# Substitutions in an antibody Fv against a Xenophilus protein

The target is a polyhydroxyalkanoic acid system family protein from Xenophilus, possibly a single domain of it.

Target sequence: MSEIHIERPHNLGLPRARGVATQWMAQARERWGLQFEHEPAAAAATTSADGQEPEDRIRFGGMGAEGTVQVGATRFVVHLSLGGLMAALAPTVEEKMTRKLDALLVQEAAAGG

Starting Fv, numbered sequentially along each chain: VH: QVQLQQSGAELVRPGTSVKISCKASGYEDPFYVDGWVKQRPGHGLEWIGDILMIIGETNYNEKFKGKATLTADTSSSTAYMQLSSLTSEDSAVYFCATFNLSGMYWGQGTTLTVSS VL: DIQMTQSSSSFSVSLGDRTTITCKASEDIGKNLAWFQQKPGNAPRLLISGASFLQTGVPSRFSGSGSGKDYTLSITSLQTEDVATYYCQQTKVDLFTFGGGTKLEIK

Backbone model:
């Protein structure tokens, strides 16, 4: 399995961060057919350690791929595992996912102004 | 719409080789895997091996090492499987199946009959 | 290699009933599990990926669940077009292996 980890700090706060996440997921759904669902409460420790603000946790996946998106007030974290020969695509997938997230974060910062 | 077209049915003699093709249309780029599946009458599905179209990297089921050889022509979006040293045990329907993150698509199948 | 076991080779069920088909992996596959439907003379059709993600165009009476080693395909309100053989497939590691298949028949 190849592992991809993307973390991006931001200063949007949770409501605006959720907006960015929604756009990022919509693009990922459109581009790659990925599907998303909230993690079951029993399976997730959704509260940050040390009493930090809660983060949303969303599972996503496709053929040969399993991942999560964590949406916080000050950061995004994307974790993705690629199996089989899909693991050889990890650098390309990581680059494309990172570019899309960065573009949306720039757009949101400009709009919020 | 991804569509896969396999080459036609083959009737061959034992000890010969055959090459089955799988042409894909509808992919925007070669970032997909082409896999091959064997199905004999009354049997389930066996994964033979697969090939990553962009770079030609392959994996083989150990059972099919030495039997199957996978190649790809990225410029024509066509994958090939060669089966060598054919015996009656190789008579089956062979499917190609391509996948990426978004899903999996299947060819129509190629029937191979190995007859003395 | 990860072995996939479908313990029942066939079921007979009545139209309109709910049925379940089970699949067991030899090791934890982390929801990297696909379900396929195959009718005679046709290629398999992907129904579900990621254990629970229903594919576009697949009727909502199909659903998948499970984690770890144990997975289930459920069909509610069974229809005549659901008569087929159903295969699970692990998609975690190289050589995506299939279960032996479960044939669904109408009484």
């Amino acid at each position: 399995m190849s592992e991809i980890h993307i973390e991006r700090p931001h200063n949007l706060g949770l409501p605006r961060a959720r907006g960015v996440a929604t756009q990022w997921m919509a693009q990922a759904r459109e581009r790659w057919g990925l599907q998303f669902e909230h993690e079951p409460a029993a399976a997730a420790a959704t509260t940050s350690a040390d009493g930090q603000e809660p983060e949303d946790r969303i599972r996503f996946g496709g053929m040969g791929a399993e991942g999560t998106v964590q949406v916080g007030a000050t950061r995004f974290v994307v974790h993705l595992s690629l199996g089989g020969l899909m693991a050889a695509l990890a650098p390309t997938v990581e680059e494309k996912m990172t570019r899309k997230l960065d573009a949306l974060l720039v757009q949101e910062a400009a709009a919020g102004g | 719409q991804v569509q896969l077209q396999q080459s036609g049915a083959e009737l061959v003699r034992p000890g010969t080789s055959v090459k089955i093709s799988c042409k894909a249309s509808g992919y925007e780029d070669p970032f997909y895997v082409d896999g091959w599946v064997k199905q004999r009458p009354g049997h389930g599905l066996e994964w033979i091996g697969d090939i990553l179209m962009i770079i030609g990297e392959t994996n083989y089921n150990e059972k099919f090492k030495g039997k199957a050889t996978l190649t790809a022509d990225t410029s024509s979006s066509t994958a090939y499987m060669q089966l060598s040293s054919l015996t009656s045990e190789d008579s089956a329907v062979y499917f190609c199946a391509t996948f990426n993150l978004s899903g999996m698509y299947w060819g129509q199948g190629t029937t191979l009959t190995v007859s003395s | 290699d990860i072995q996939m076991t479908q313990s029942s080779s066939s079921f007979s069920v009545s139209l309109g009933d709910r049925t379940t088909i089970t699949c067991k992996a030899s090791e934890d596959i982390g929801k990297n599990l696909a379900w396929f439907q195959q009718k005679p003379g046709n290629a398999p059709r992907l129904l579900i990926s990621g254990a629970s993600f229903l594919q576009t165009g697949v009727p909502s009476r199909f659903s998948g669940s499970g984690s770890g080693k144990d997975y289930t395909l459920s069909i509610t309100s069974l229809q005549t077009e659901d008569v087929a053989t159903y295969y699970c497939q692990q998609t975690k590691v190289d050589l995506f292996t299939f279960g032996g298949g479960t044939k669904l028949e109408i009484k």

All structures and binding changes here are computed predictions rather than measurements.

## Heavy-chain F99Y

Does heavy-chain F99Y weaken or strengthen predicted binding? It strengthens it. In CDR-H3, the old phenylalanine and the new tyrosine both lie against target Met63 and Met86, while light-chain Thr91 now reaches Met63 too. Aromatic rings suit methionine, and the added hydroxyl may refine the fit. F99Y joins the parent sequence.

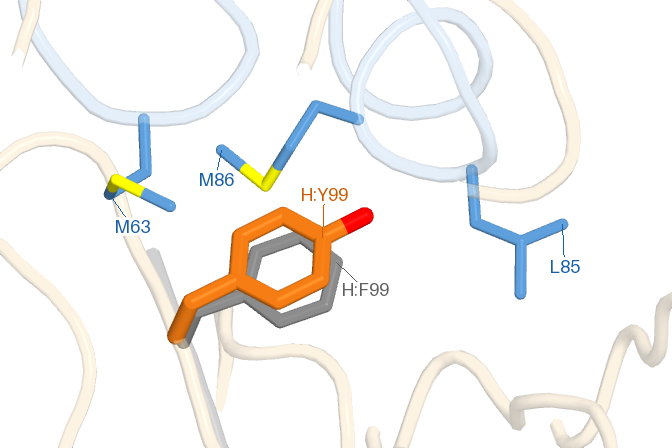
Heavy-chain F99Y beside target Met63, Leu85 and Met86, with the old side chain gray, the new one orange and target residues blue. The close-ups each come from a single predicted structure, whose polar contacts are dashed; a bond that most other predictions lack is treated as absent in the text.

## Light-chain F53L

Might the light-chain F53L variant be expected to bind more poorly? Yes, poorer binding is expected. In CDR-L2, Phe53 covers the target strand segments Gln35 to Glu37 and Arg59 to Gly61. Leucine touches the same residues, but a flat ring probably fits this surface more closely. Phe53 stays.

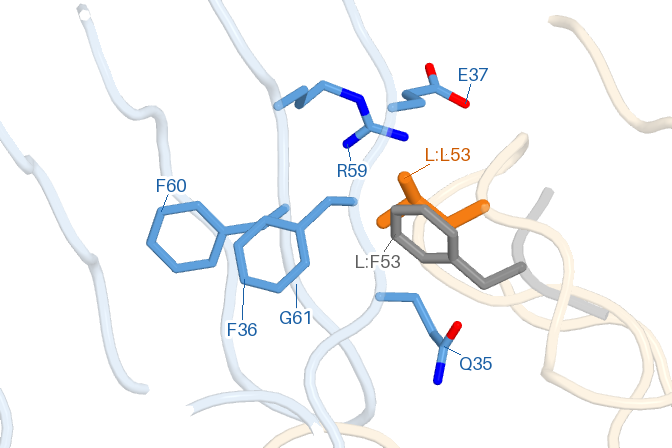
Light-chain F53L with target Gln35 to Glu37 and Arg59 to Gly61.

## Light-chain F96L

How does light-chain F96L change predicted affinity? It probably lowers it greatly. Phe96 in CDR-L3 only grazes target Gly64, and leucine makes no lasting contact. However, light-chain Ala34 and Thr91 lose target Met63, and heavy-chain Val33 loses Met86. The ring may support the surrounding site, and it is retained.

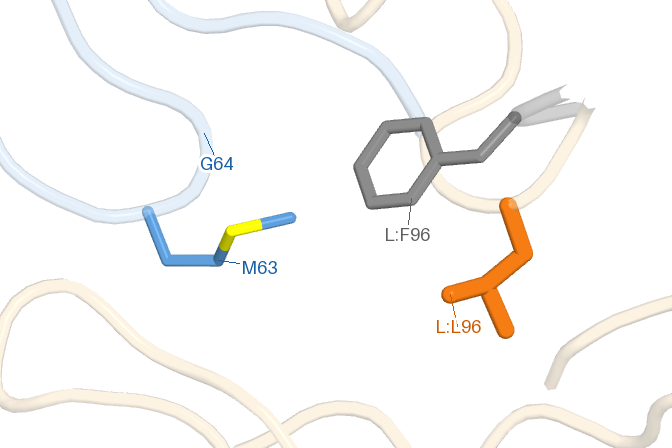
Light-chain F96L near target Met63 and Gly64.

## Heavy-chain F31I

How would heavy-chain F31I change the binder's modelled engagement with the target? It leaves engagement essentially unchanged. Phe31 in CDR-H1 rests on Leu89 and Thr92 of a target helix, while isoleucine reaches only Leu89. Hydrophobic contact with that leucine seems sufficient. The parent sequence keeps phenylalanine.

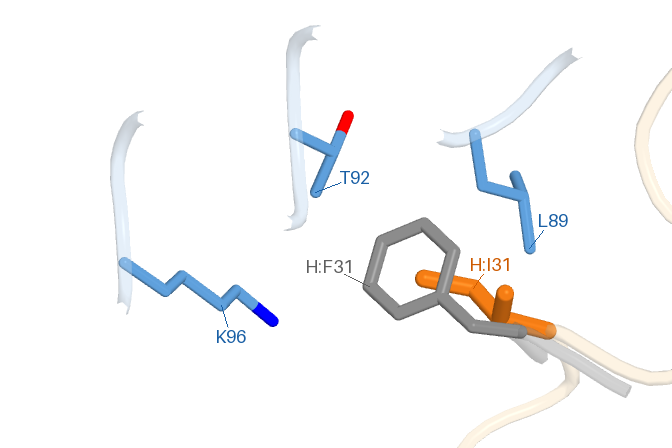
Heavy-chain F31I with target Leu89, Thr92 and Lys96.

## Heavy-chain V33N

Should heavy-chain V33N be considered a gain-of-binding variant? No, it is predicted to lose much of its binding. Val33 in CDR-H1 meets target Leu85 and Met86, but asparagine keeps only Leu85. A polar amide probably gives up its water here with little in return. Valine is kept.

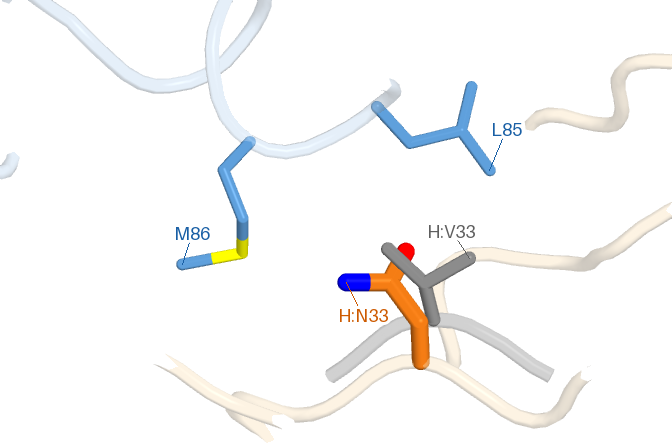
Heavy-chain V33N beside target Leu85 and Met86.

## Heavy-chain S102Y and light-chain F53I

Do heavy-chain S102Y and light-chain F53I together weaken or strengthen predicted binding? They weaken it sharply. In CDR-H3, Tyr102 leans on target Trp32 and Leu34 but lacks serine's backbone hydrogen bond to Trp32. Neighboring heavy-chain Leu101 loses its backbone bond to target Met63. Light-chain Ile53, meanwhile, lets go of target Phe36, Glu37 and Gly61. Either substitution could be responsible, and neither is adopted.

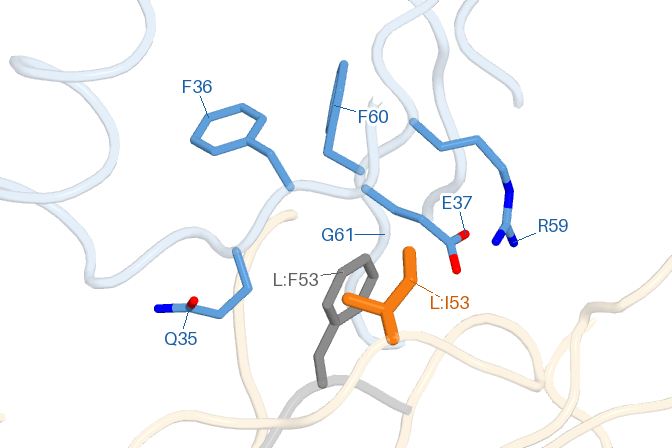
Light-chain F53I with target Gln35 to Glu37 and Arg59 to Gly61.

## Heavy-chain L52F and I55D

Might the variant with heavy-chain L52F and I55D be expected to bind more poorly? Yes, far poorer binding is expected. In CDR-H2, Leu52 sits against target Leu85 and Leu89, while Ile55 has no consistent partner. The variant cannot be placed reliably on the target, so its contacts are unknown. Extra bulk or the new charge could be the cause, and both substitutions are discarded.

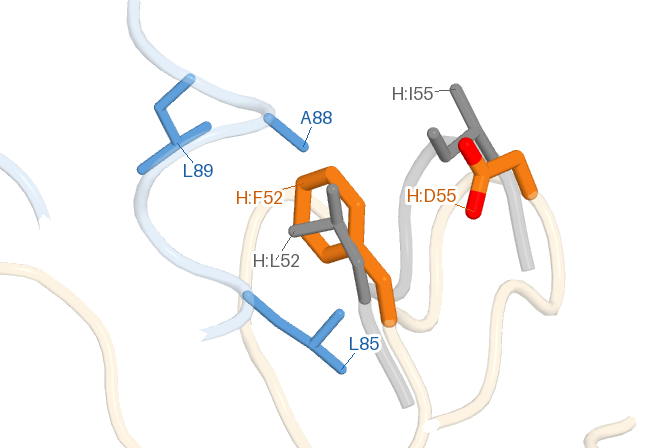
Heavy-chain L52F and I55D near target Leu85, Ala88 and Leu89.

## Heavy-chain L52V

How does heavy-chain L52V change predicted affinity? It probably lowers it steeply. Valine still touches target Leu85 and Leu89, so the contacts alone do not explain the drop. Its shorter side chain may fill the space less snugly than leucine, which remains.

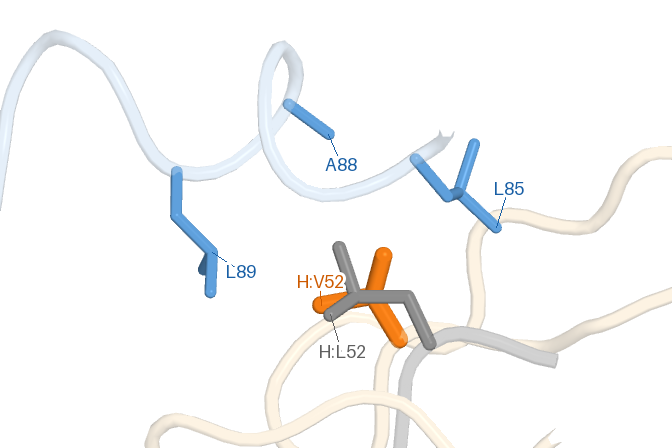
Heavy-chain L52V with target Leu85, Ala88 and Leu89.

## Heavy-chain F31Y

How would heavy-chain F31Y change modelled engagement? It leaves engagement about the same. Tyrosine preserves the ring's contacts with target Leu89 and Thr92, and its hydroxyl finds no hydrogen-bond partner on the target. Together with F31I, this suggests a position that accepts various large, mostly nonpolar side chains. Phe31 stays.

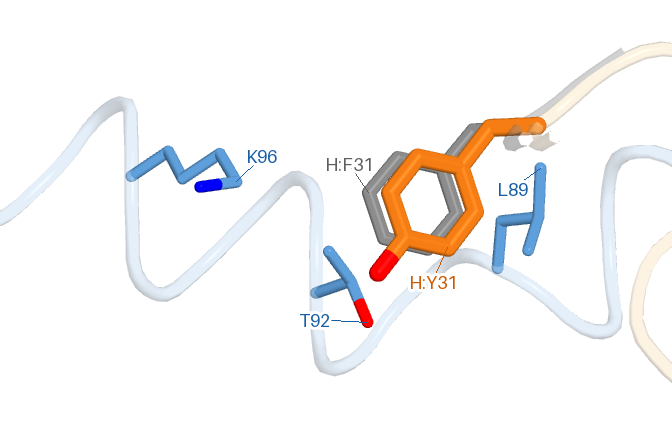
Heavy-chain F31Y with target Leu89, Thr92 and Lys96.

## Heavy-chain D50E and light-chain S49D

Should heavy-chain D50E with light-chain S49D be considered a gain-of-binding variant? No, a large loss is predicted. In CDR-H2, Glu50 keeps aspartate's contact with target Leu85 and adds a hydrogen bond to its backbone. In the light-chain framework, Ser49 only brushes target Gln35 and Met63, whereas Asp49 presses against Gly62 and Met63. The backbone bond from heavy-chain Leu101 to target Met63 disappears.

Burying a charge beside methionine may be costly, though the two effects cannot be separated. Neither substitution is carried forward.

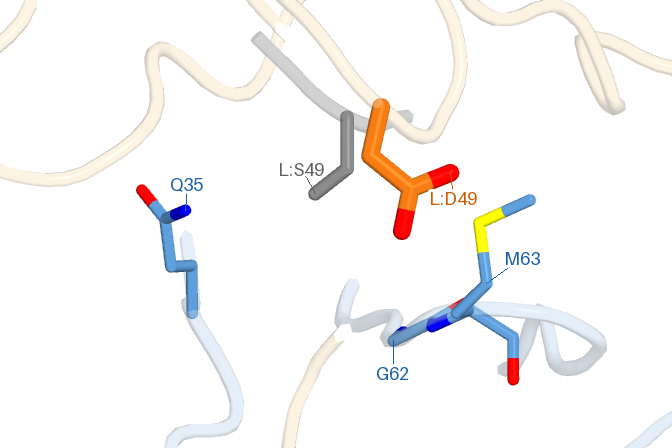
Light-chain S49D beside target Gln35, Gly62 and Met63.

## Light-chain D94E

Does light-chain D94E weaken or strengthen predicted binding? It weakens it considerably. Asp94 in CDR-L3 skims target Gly84, while glutamate sits closer and hydrogen-bonds to the Leu85 backbone. Light-chain Lys31 loses contact with target Arg59. These changes hardly explain so large a loss, although drawing a charge into the interface may cost more than the bond returns. Aspartate is retained.

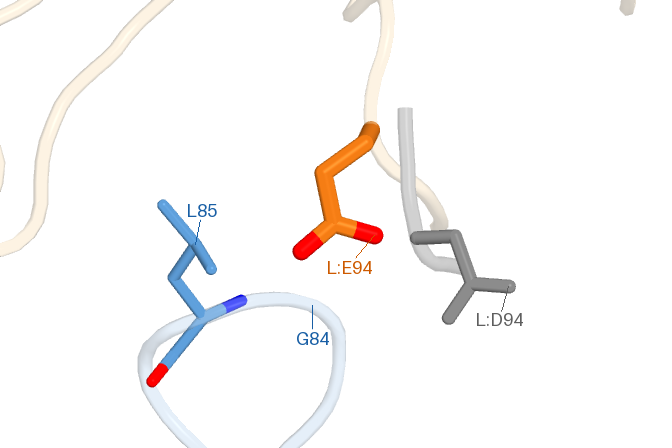
Light-chain D94E near target Gly84 and Leu85.

## Light-chain F53N

Might the light-chain F53N variant be expected to bind more poorly? Yes, much poorer binding is expected. With a small polar amide replacing the ring that covers the target's strands, no dependable binding arrangement emerges. As with F53L, the likely lesson is that this surface favors a broad aromatic face. Phe53 remains.

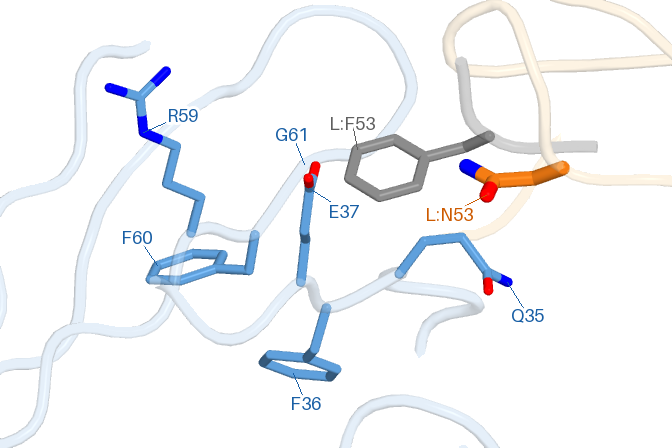
Light-chain F53N with target Gln35 to Glu37 and Arg59 to Gly61.

## Heavy-chain Y99M

How does heavy-chain Y99M change predicted affinity? It probably lowers it markedly. Methionine makes only glancing contact with target Met63 and Met86, where tyrosine sits firmly, and heavy-chain Val33 also loses Met86. Since both phenylalanine and tyrosine hold these contacts, a rigid ring appears to matter beyond hydrophobicity alone. Tyrosine stays.

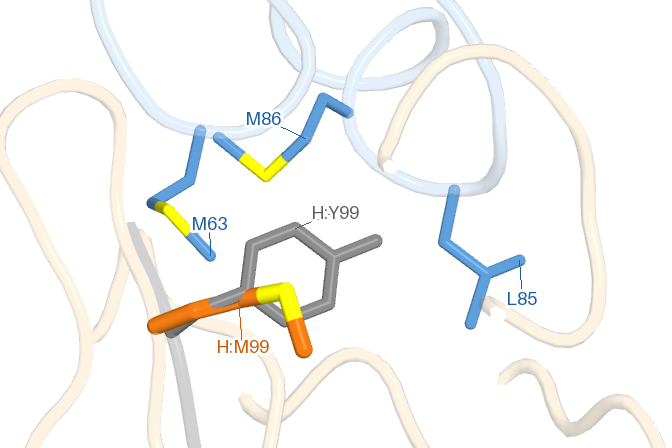
Heavy-chain Y99M with target Met63, Leu85 and Met86.

## Heavy-chain L101F and light-chain N32F

How would heavy-chain L101F with light-chain N32F change modelled engagement? The pair strengthens it. In CDR-H3, Phe101 keeps leucine's contacts with target Trp32, Leu34 and Met86, along with the backbone bond to Met63, and extends to Ala65, Leu82 and Val93. In CDR-L1, Asn32 scarcely reaches target Ala65 and Glu66, whereas Phe32 lies against both, as well as Met1, Gly64 and Ser81.

Each ring plausibly covers underused surface, but neither can be credited alone. Both enter the parent sequence.

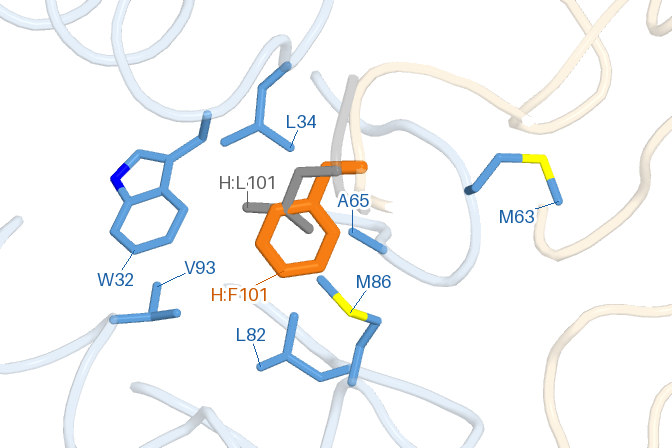
Heavy-chain L101F among target Trp32, Leu34, Met63, Ala65, Leu82, Met86 and Val93.

## Light-chain L54F

Should light-chain L54F be considered a gain-of-binding variant? No, its predicted effect is neutral. Leu54 in CDR-L2 lightly touches target Gln35, and Phe54 hydrogen-bonds to that residue through its backbone. Such a bond needs no particular side chain, and the ring finds nothing to cover. Leucine is kept.

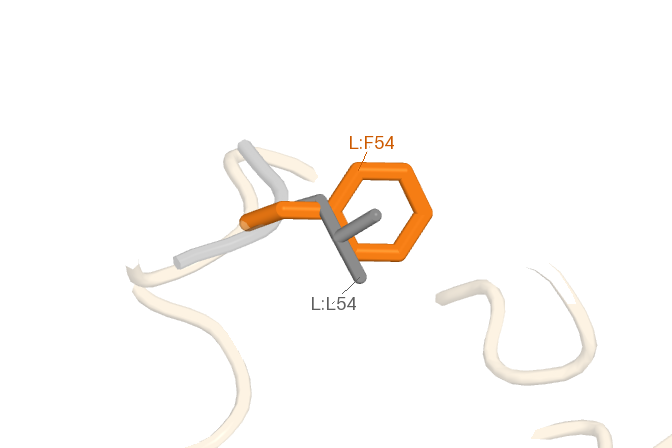
Light-chain L54F, with no target residue close enough to be drawn.

## Heavy-chain V33L

Does heavy-chain V33L weaken or strengthen predicted binding? Neither; it holds steady. Leucine contacts target Leu85 and Met86 just as valine does. Set beside V33N, this suggests that nonpolar character matters more here than exact size. The parent sequence keeps valine.

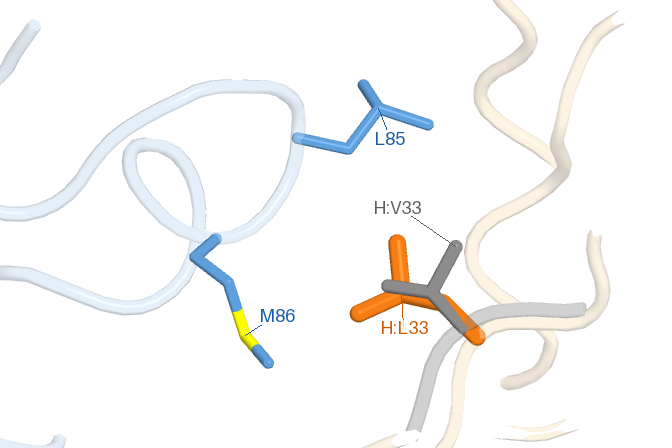
Heavy-chain V33L beside target Leu85 and Met86.

## Light-chain Q89R

Might the light-chain Q89R variant be expected to bind more poorly? No, binding should be similar. Gln89 in CDR-L3 has only marginal contact with target Met63, and arginine has no stable contact at all. Apparently there is little to lose, and the new charge gains no target partner. Glutamine stays.

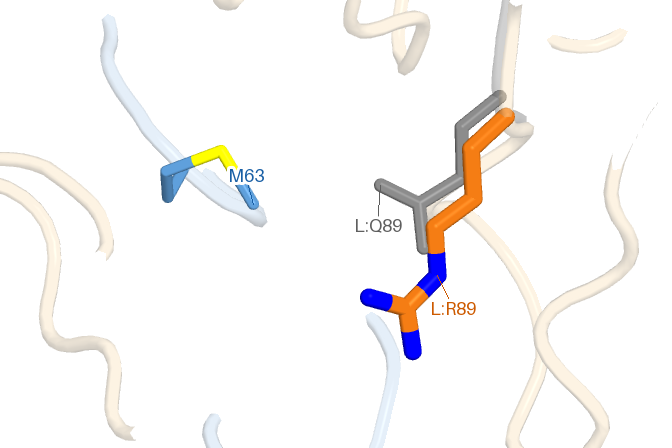
Light-chain Q89R near target Met63.

## Heavy-chain S102A

How does heavy-chain S102A change predicted affinity? It probably raises it. In the current parent sequence, Ser102 rests on target Gly33 without its earlier backbone hydrogen bond to Trp32. Alanine keeps the contact and restores the bond. Heavy-chain Tyr99 also gains a hydrogen bond to the target's Leu85 backbone, and light-chain Asp94 settles against target Gly84. A small nonpolar side chain may let CDR-H3 seat more closely. S102A is adopted.

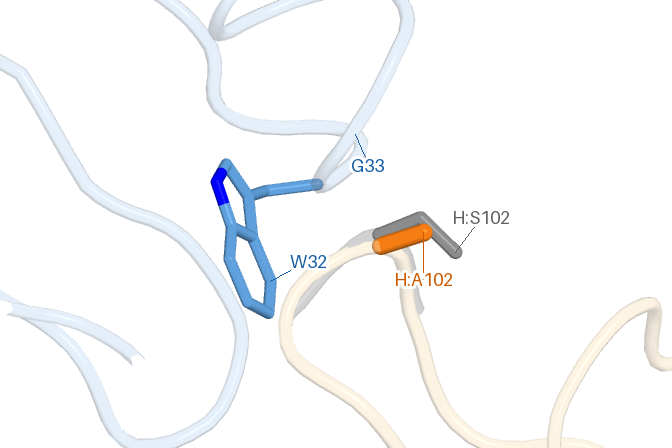
Heavy-chain S102A beside target Trp32 and Gly33.

## The resulting design

The best design carries heavy-chain F99Y, L101F and S102A with light-chain N32F. It is predicted to bind far better than the starting Fv, and its interface is modelled with confidence.

Final sequence: VH: QVQLQQSGAELVRPGTSVKISCKASGYEDPFYVDGWVKQRPGHGLEWIGDILMIIGETNYNEKFKGKATLTADTSSSTAYMQLSSLTSEDSAVYFCATYNFAGMYWGQGTTLTVSS VL: DIQMTQSSSSFSVSLGDRTTITCKASEDIGKFLAWFQQKPGNAPRLLISGASFLQTGVPSRFSGSGSGKDYTLSITSLQTEDVATYYCQQTKVDLFTFGGGTKLEIK

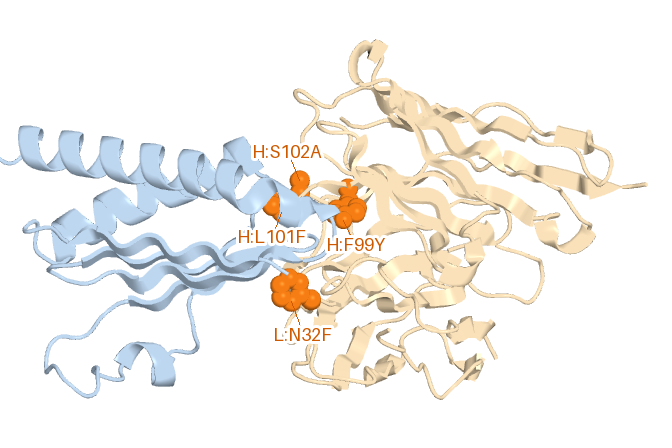
The final complex, with the target pale blue, the binder pale orange and side chains that differ from the start as orange spheres.

## What this target wants from a binder

The predictions favor a largely hydrophobic interface built around target Met63 and the helix bearing Leu85, Met86 and Leu89. Heavy-chain position 99 does best with an aromatic ring against the methionines, preferably tyrosine. Along the helix, heavy-chain position 33 suits valine or leucine, position 52 prefers leucine, and position 31 accepts phenylalanine, tyrosine or isoleucine.

Phenylalanines at heavy-chain 101 and light-chain 32 are favored as a pair, the former filling the hydrophobic patch around target Trp32 and Leu82. Alanine suits heavy-chain 102, where the backbone bonds to target Trp32. Light-chain Phe53 is the preferred cover for the target's strands, and light-chain Phe96 appears to support the site despite little direct contact.

The predictions argue against replacing the rings at heavy-chain 99 or light-chain 53 and 96 with nonaromatic side chains, shortening heavy-chain Leu52, or putting a polar amide at heavy-chain 33. They also discourage pushing acidic groups further into the interface near target Leu85 or Met63, even when a hydrogen bond forms, although only light-chain D94E shows this in isolation.